User: The target is the DUF4160 domain-containing protein from Oscillatoriophycideae, and the binder is a nanobody.
Target sequence: MPTVLREQGYRIVIYPNDHQPAHVHVLKAGGEIKVDISKLDEIQVIEVVKMKNKEALTALNLVIKNQKLLLSKWEEIHG
Starting nanobody: DVQLVESGGGLVQPGGSLRLSCAASESIFSRSVMAWYRQGPGEQRELVAVIDKGGFTLYADSVKGRFTISRDNAKNMVYLLMSNLRPEDTAVYYCNRFESGPWGQGTQVTVSS
Every structure and every binding outcome here is a computed estimate, and none has been tested in an experiment. Numbering each chain sequentially, what does the variant Lys53Asn + Gly54Ser + Leu58Trp + Phe98Tyr do to the starting design?

Model: Lys53Asn + Gly54Ser + Leu58Trp + Phe98Tyr scores below the starting design, which stays the running best. In CDR2, the binder's Lys53 forms a salt bridge with target Glu42 and lies against Gln44; Asn53 keeps only the Gln44 contact. Ser54 adds a side-chain hydrogen bond to the backbone of Val45, where Gly54 had little contact. Trp58 exchanges Leu58's contact with Ala56 for one with Asn53, keeping Leu57. In CDR3, Tyr98 still meets Asn61 and Ile64, but trades Leu60 for Leu57. Losing the charge pairing at Glu42 probably hurts, though four mutations arrive together and their shares can't be separated.

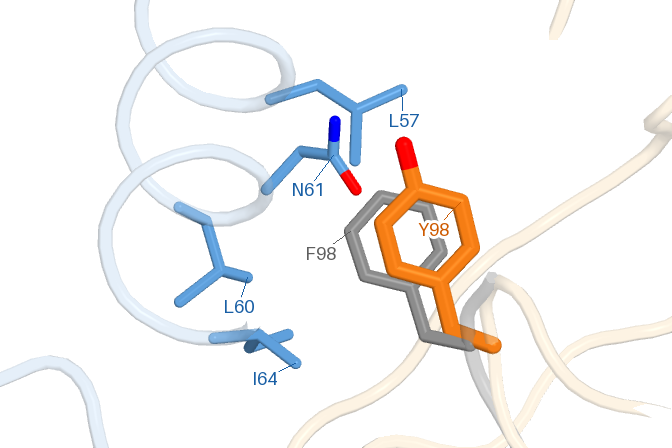
Phe98Tyr near target residues Leu57, Leu60, Asn61 and Ile64, with the old side chain gray, the new one orange and the target blue. Dashes in these pictures mark polar contacts in a single prediction; some don't hold up in repeat predictions, and the text doesn't count them.

User: Back on the starting design, what about Ser32Lys + Gly54His + Phe56Tyr + Leu58Tyr?

Model: Ser32Lys + Gly54His + Phe56Tyr + Leu58Tyr is predicted to bind far worse, so the starting design remains the running best. There, CDR2 residue Phe56 packs against target Val45 and Val48, and Leu58 against Ala56 and Leu57, while Ser32 in CDR1 and Gly54 sit only at the edge of Asp41 and Gln44. The model finds no dependable placement for the variant, so it offers no new contacts to read. Two tyrosines do bring polar hydroxyls to a greasy area, which may be unfavorable, but the two other mutations could matter as much.

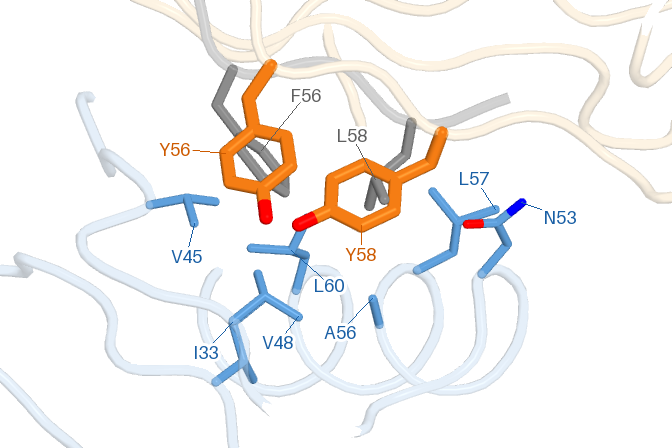
Leu58Tyr and Phe56Tyr near target residues Val45, Val48, Ala56 and Leu57.

User: Does Tyr59Phe + Glu99Ile change the starting design's prospects?

Model: With Tyr59Phe + Glu99Ile, the modelled interface neither improves nor deteriorates noticeably, and the starting design stays the running best. Binder residue 59, in CDR2, bonds to target Asn53 through its own backbone, and that hydrogen bond survives the loss of tyrosine's hydroxyl. In CDR3, Glu99 touches Asn61; Ile99 touches Asn61, Ile64 and Lys65. The added contacts don't translate into a predicted gain, and nothing in them explains why.

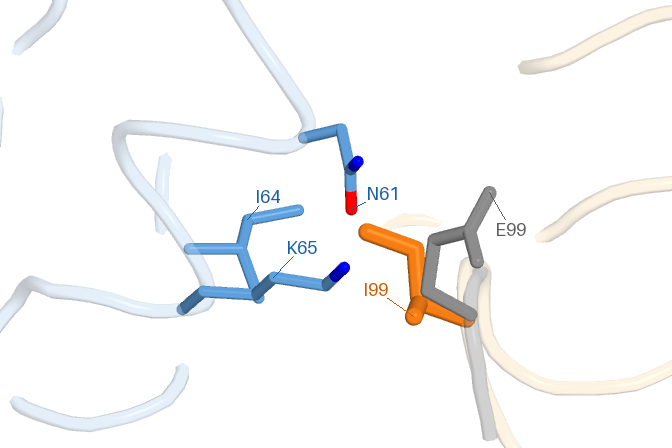
Glu99Ile beside target residues Asn61, Ile64 and Lys65.

User: And Asp52Asn + Tyr59Lys, again on the starting design?

Model: Asp52Asn + Tyr59Lys is predicted to destabilize the complex severely; the running best is unchanged. Before the mutation, the side chain of CDR2 residue Asp52 hydrogen-bonds to the backbone of target Val45 and rests on Gln44, while residue 59 holds Asn53 through its backbone. The variant has no reliable modelled pose. Asn52 lacks aspartate's negative charge, and Lys59 adds a positive one; either change might be at fault, and the pair doesn't show which.

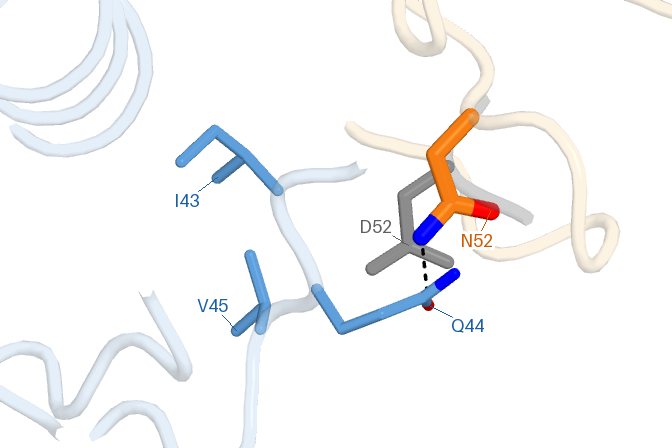
Asp52Asn near target residues Ile43, Gln44 and Val45.

User: How does Val33Ala + Glu99Asp fare?

Model: Much worse: Val33Ala + Glu99Asp scores far below the starting design, which is kept. Val33, in CDR1, packs against target Ile43, and Glu99 in CDR3 lies against Asn61. Both replacements are shorter, so lost reach is a plausible cause. Still, the binding pose can't be predicted with confidence, and the two effects are tangled together.

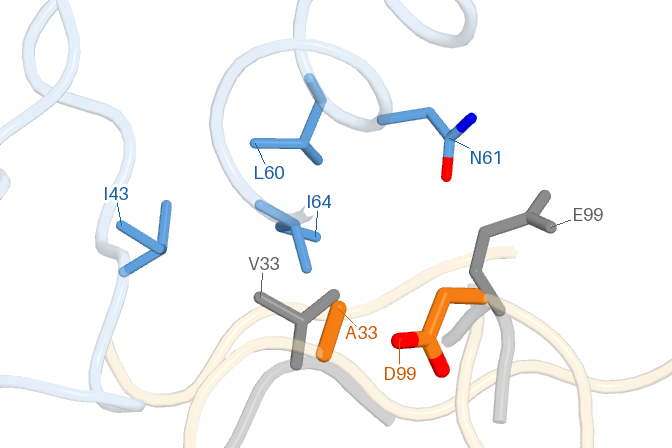
Glu99Asp and Val33Ala near target residues Ile43, Asn61 and Ile64.

User: What happens to the starting design with Arg31Gly + Ser32Ala + Leu58Ile + Glu99Ile?

Model: Arg31Gly + Ser32Ala + Leu58Ile + Glu99Ile scores far above it and becomes the running best, so all four mutations are carried forward. Arg31, in CDR1, had a salt bridge with target Glu42; Gly31 gives that up and makes only marginal contact. Ala32 stays at the edge of Asp41, as Ser32 did. In CDR2, Ile58 keeps Leu58's contacts with Ala56 and Leu57 and adds Asn53. In CDR3, Ile99 reaches Ile64 as well as Asn61, and the unchanged Phe98 gains Leu57. More nonpolar contact may help, but these modest differences don't fully account for so large a predicted gain, and no single mutation can claim it.

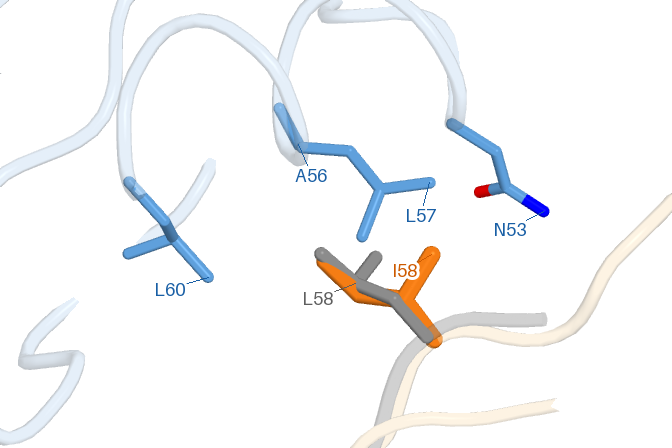
Leu58Ile near target residues Asn53, Ala56, Leu57 and Leu60.

User: On that new running best, what does Ser30Lys + Lys53Tyr do?

Model: Ser30Lys + Lys53Tyr is predicted to bind worse, and the running best holds. Lys53 pairs its charge with target Glu42 and also packs on Gln44. Tyr53 still lies against Glu42 but has no positive charge to offer it, and the Gln44 contact goes. Lys30, in CDR1, doesn't make up the difference: it has only a slight contact with Asp41, where Ser30 had one with Glu42. The lost salt bridge is a likely contributor.

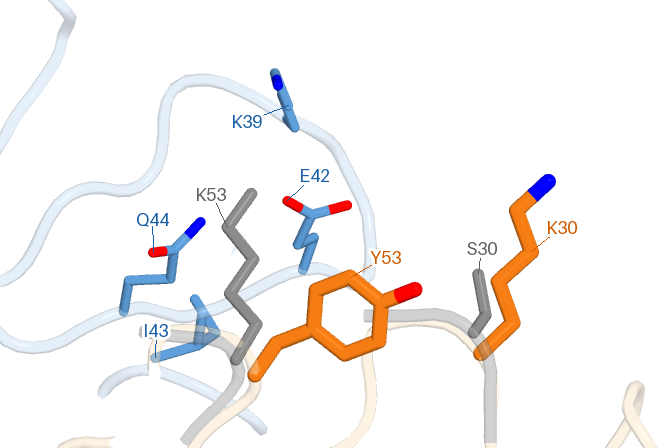
Lys53Tyr and Ser30Lys near target residues Lys39, Glu42, Ile43 and Gln44.

User: Would Gly31Leu + Gly54Arg + Phe56Arg + Phe98Met suit it?

Model: Not by these predictions: Gly31Leu + Gly54Arg + Phe56Arg + Phe98Met falls far below the running best, which stays. Phe56 sits on target Val45 and Val48. Arg56 keeps Val45 and gains side-chain hydrogen bonds to the backbones of Val45 and Ile46, but loses Val48. Met98 keeps Leu60, Asn61 and Ile64 while dropping Leu57. Leu31 and Arg54 add little, and although Ala32 now packs on Glu42 and Ile43, Asp52 loses both Gln44 and its bond to Val45. Placing a charged side chain among valines probably costs more than the new hydrogen bonds return, though the other mutations may share the blame.

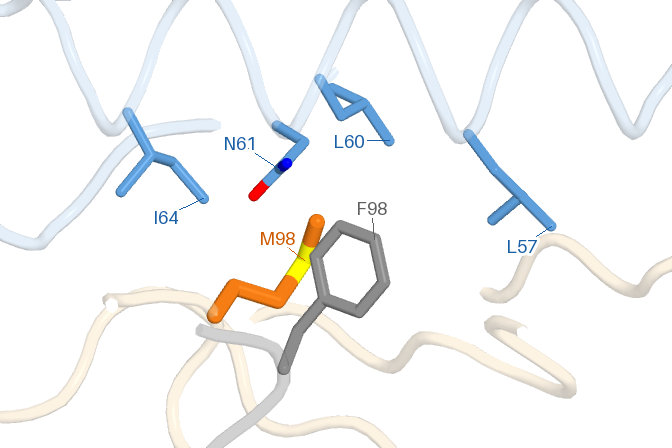
Phe98Met near target residues Leu57, Leu60, Asn61 and Ile64.

User: What about Lys53Gln + Phe56Val + Tyr59Asn + Phe98Leu?

Model: Lys53Gln + Phe56Val + Tyr59Asn + Phe98Leu makes the modelled interface deteriorate sharply, leaving the running best in place. It alters Lys53's salt bridge with target Glu42, Phe56's packing on Val45 and Val48, the residue whose backbone bonds to Asn53, and Phe98's broad contact with Leu57, Leu60, Asn61 and Ile64. No trustworthy pose emerges. Two aromatic rings give way to smaller side chains and a positive charge disappears, so lost contact is a reasonable suspicion, but not one that can be assigned to a position.

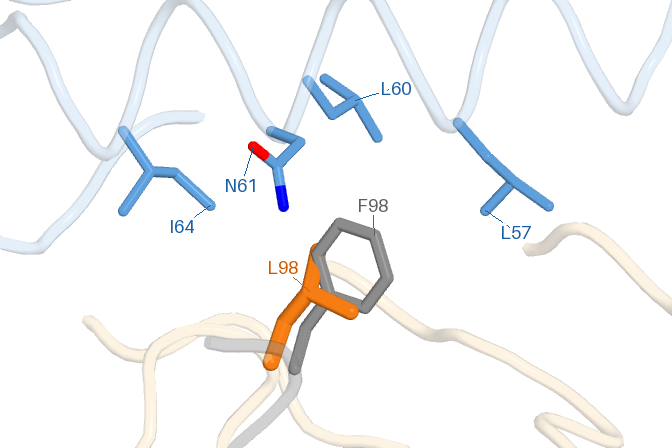
Phe98Leu, laid onto the earlier design's pose, near target residues Leu57, Leu60, Asn61 and Ile64.

User: And Ile58Lys + Tyr59Trp on the same running best?

Model: Ile58Lys + Tyr59Trp is predicted to destabilize the complex strongly and isn't kept. Ile58 nestles against target Asn53, Ala56 and Leu57, next to residue 59's backbone hydrogen bond with Asn53. The model can't place the variant reliably. A charged lysine is a poor match for Ala56 and Leu57, which is the simplest explanation, but the bulkier Trp59 may contribute too.

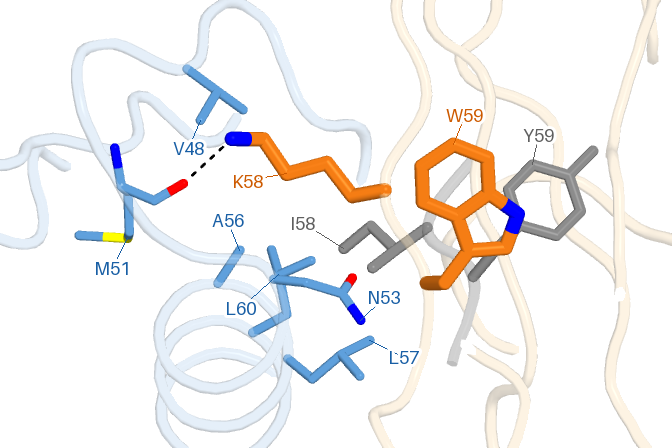
Ile58Lys and Tyr59Trp near target residues Asn53, Ala56 and Leu57.

User: How does Gly31His + Asp52Glu + Phe56Val + Arg97Gly compare?

Model: Gly31His + Asp52Glu + Phe56Val + Arg97Gly scores far below the running best, which is retained. Asp52 contributes a side-chain hydrogen bond to target Val45's backbone, and Phe56 covers Val45 and Val48; Gly31 and CDR3 residue Arg97 are peripheral. Again the variant yields no dependable pose. Glu52 keeps the negative charge but is longer, and Val56 is smaller than phenylalanine, so poorer fit at either place is possible. The combination doesn't settle it.

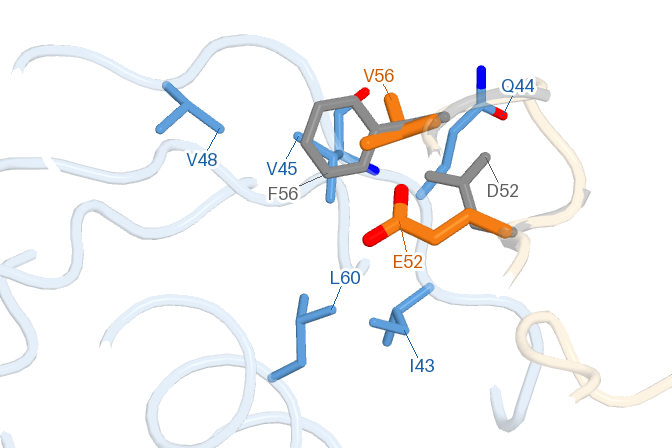
Asp52Glu and Phe56Val, laid onto the earlier design's pose, near target residues Gln44, Val45 and Val48.

User: What does Tyr59Asp + Phe98Val do?

Model: Tyr59Asp + Phe98Val is predicted to bind far worse, so the running best stands. Here the pose is readable. Asp59 retains the backbone hydrogen bond to target Asn53, whereas Val98 touches only Ile64, having lost Leu57, Leu60 and Asn61. Valine is probably too small to cover the surface that phenylalanine does, although the new charge at position 59 may also do harm.

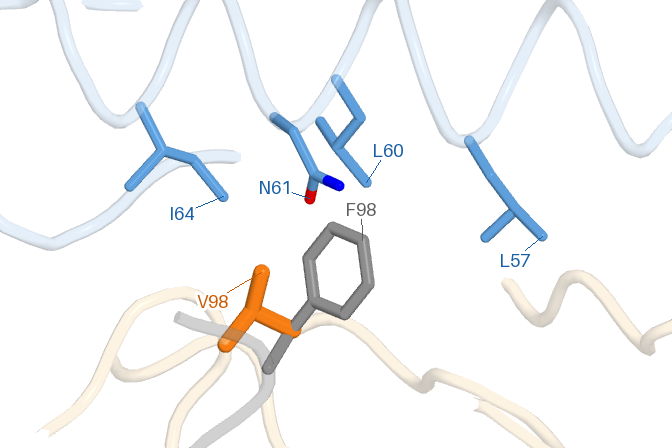
Phe98Val near target residues Leu57, Leu60, Asn61 and Ile64.

User: Does Gly31Ser + Ile99Met work on the running best?

Model: Gly31Ser + Ile99Met brings a large predicted loss, and the running best is unchanged. Met99 still packs on target Asn61 but no longer on Ile64. Ser31 remains marginal, near Asp41. Neighboring Ala32 actually gains a backbone-to-backbone hydrogen bond with Asp41 and contacts with Glu42 and Ile43. The missing Ile64 contact may matter, but the contacts alone don't explain a drop this large.

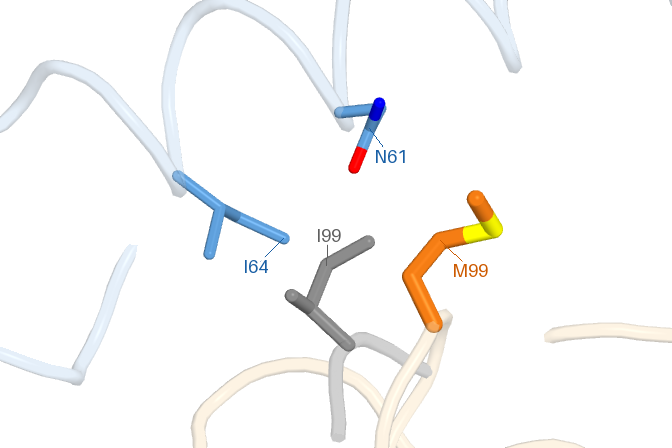
Ile99Met beside target residues Asn61 and Ile64.

User: What about Val50Ile + Tyr59Phe?

Model: Val50Ile + Tyr59Phe scores above the running best and replaces it; both mutations are carried forward with the earlier four. In CDR2, Ile50 packs on target Leu57 just as Val50 did, and Phe59 preserves the backbone hydrogen bond to Asn53. The listed partners are therefore identical. Isoleucine's extra bulk may fill the space by Leu57 better, but that is only an inference, and the pair doesn't separate its effect from that of Phe59.

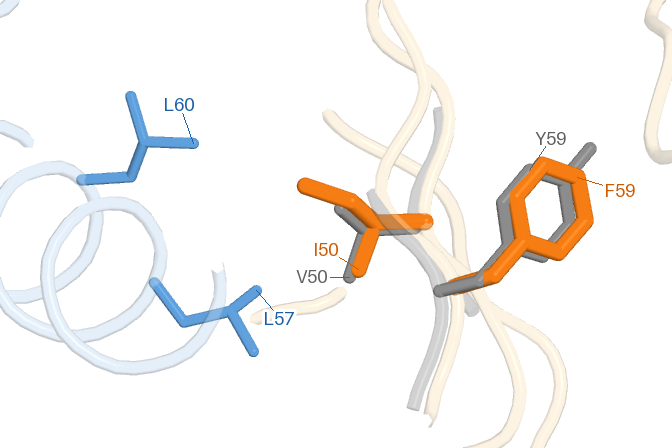
Val50Ile and Tyr59Phe near target residues Leu57 and Leu60.

User: Starting from this updated design, how does Lys53Leu + Ile58Val do?

Model: Lys53Leu + Ile58Val is predicted to bind worse, and the running best stays. Lys53 now has a side-chain hydrogen bond to target Glu42's backbone besides its salt bridge with Glu42 and its packing on Gln44. Leu53 keeps only packing on Glu42. Val58 holds Asn53 and Leu57 but drops Ala56. An uncharged side chain can't replace the salt bridge, and that likely weighs on the result, perhaps along with the smaller Val58.

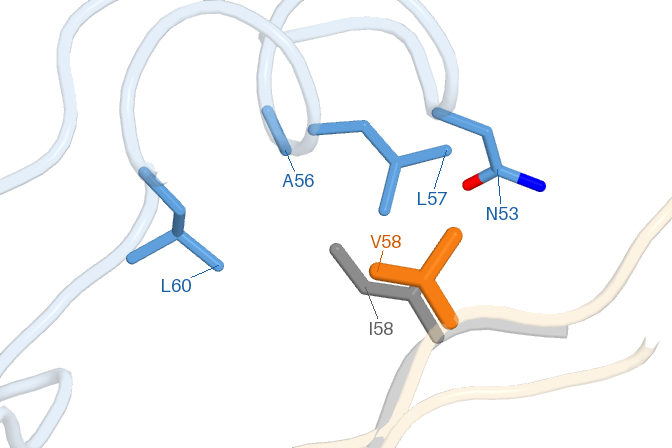
Ile58Val near target residues Asn53, Ala56, Leu57 and Leu60.

User: And Val33Ile + Gly54Tyr + Phe56Leu + Ile58Val?

Model: Val33Ile + Gly54Tyr + Phe56Leu + Ile58Val scores far below the running best, which is kept. In that design Val33 meets target Ile43, Gly54 only grazes Gln44, Phe56 packs on Val45 and Val48, and Ile58 on Asn53, Ala56 and Leu57. The variant's pose is too uncertain to show what replaces these contacts. Leu56 lacks an aromatic ring and Tyr54 adds much bulk, so either could upset the fit, but the cause stays open.

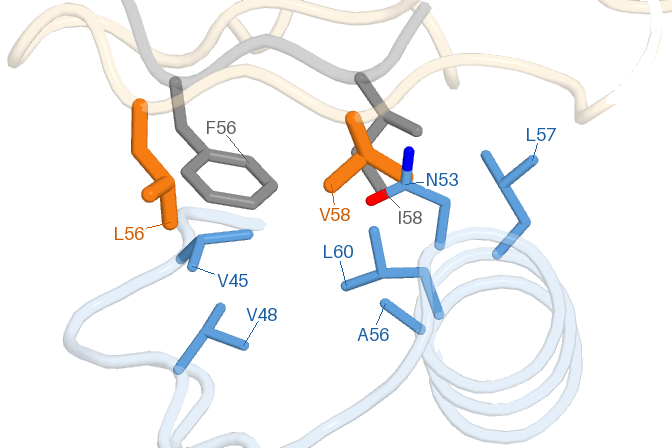
Ile58Val and Phe56Leu near target residues Val45, Val48, Ala56 and Leu57.

User: What is the effect of Phe56Tyr + Ile58Ala?

Model: With Phe56Tyr + Ile58Ala, the modelled interface deteriorates, and the running best is retained. The nanobody also settles into a different pose. Tyr56 forms a backbone hydrogen bond to target Asn53 in place of Phe56's packing on Val45 and Val48. Ala58 meets Asn53 and Lys54, no longer Ala56 or Leu57. Alanine's small side chain offers less nonpolar surface, a likely factor, but the shifted pose prevents a clean comparison.

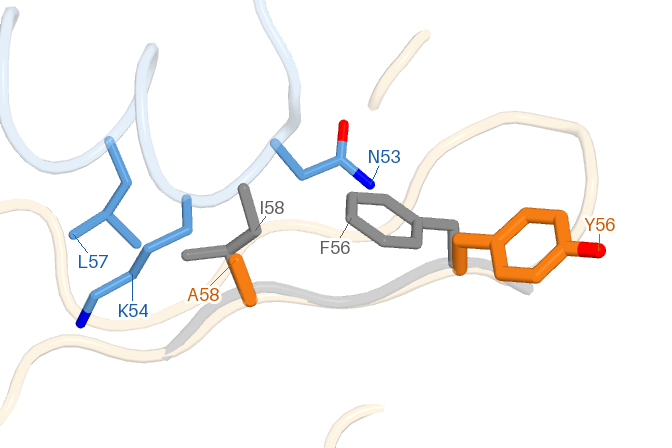
Phe56Tyr and Ile58Ala, with the old binder laid onto the new pose, near target residues Asn53, Lys54 and Leu57.

User: Which design is the overall best, and what does it contain?

Model: It is the starting nanobody with Arg31Gly + Ser32Ala + Val50Ile + Leu58Ile + Tyr59Phe + Glu99Ile, and it is predicted to bind far better than the start.
Final nanobody: DVQLVESGGGLVQPGGSLRLSCAASESIFSGAVMAWYRQGPGEQRELVAIIDKGGFTIFADSVKGRFTISRDNAKNMVYLLMSNLRPEDTAVYYCNRFISGPWGQGTQVTVSS

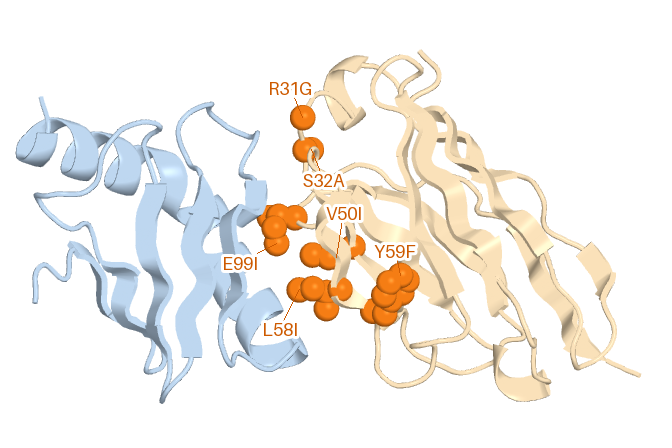
The whole final complex, with the target pale blue, the binder pale orange and the side chains that differ from the start as orange spheres.

User: So what does this target want from a binder?

Model: The predictions favor a nonpolar core with a few well-placed polar contacts. Binder Phe98 covers target Leu57, Leu60 and Asn61, and Phe56 covers Val45 and Val48. Every variant that replaces either ring scores lower, tyrosine included, though always alongside other mutations. Position 58 favors isoleucine, against Asn53, Ala56 and Leu57; variants with lysine, alanine, valine or a large aromatic there all do worse. Ile50 and framework Leu47 add contact with Leu57, and Val33 meets Ile43.

At the polar edge, position 53 wants lysine for Glu42: asparagine, glutamine, tyrosine and leucine all appear in weaker variants. Asp52 is best left alone, since both asparagine and the longer glutamate coincide with large losses. Position 59 works through its backbone, and phenylalanine is tolerated there, while variants with lysine, asparagine, aspartate or tryptophan fall far behind. Ile99 suits Asn61 and Ile64 in the best design, but its benefit depends on context, because the early pairing with Phe59 gained nothing. Small residues, Gly31, Ala32 and Gly54, fit the periphery, where larger replacements bring no predicted gain. Avoid putting charge into the nonpolar core or trimming its side chains; because most mutations were combined, these are leanings rather than proven rules.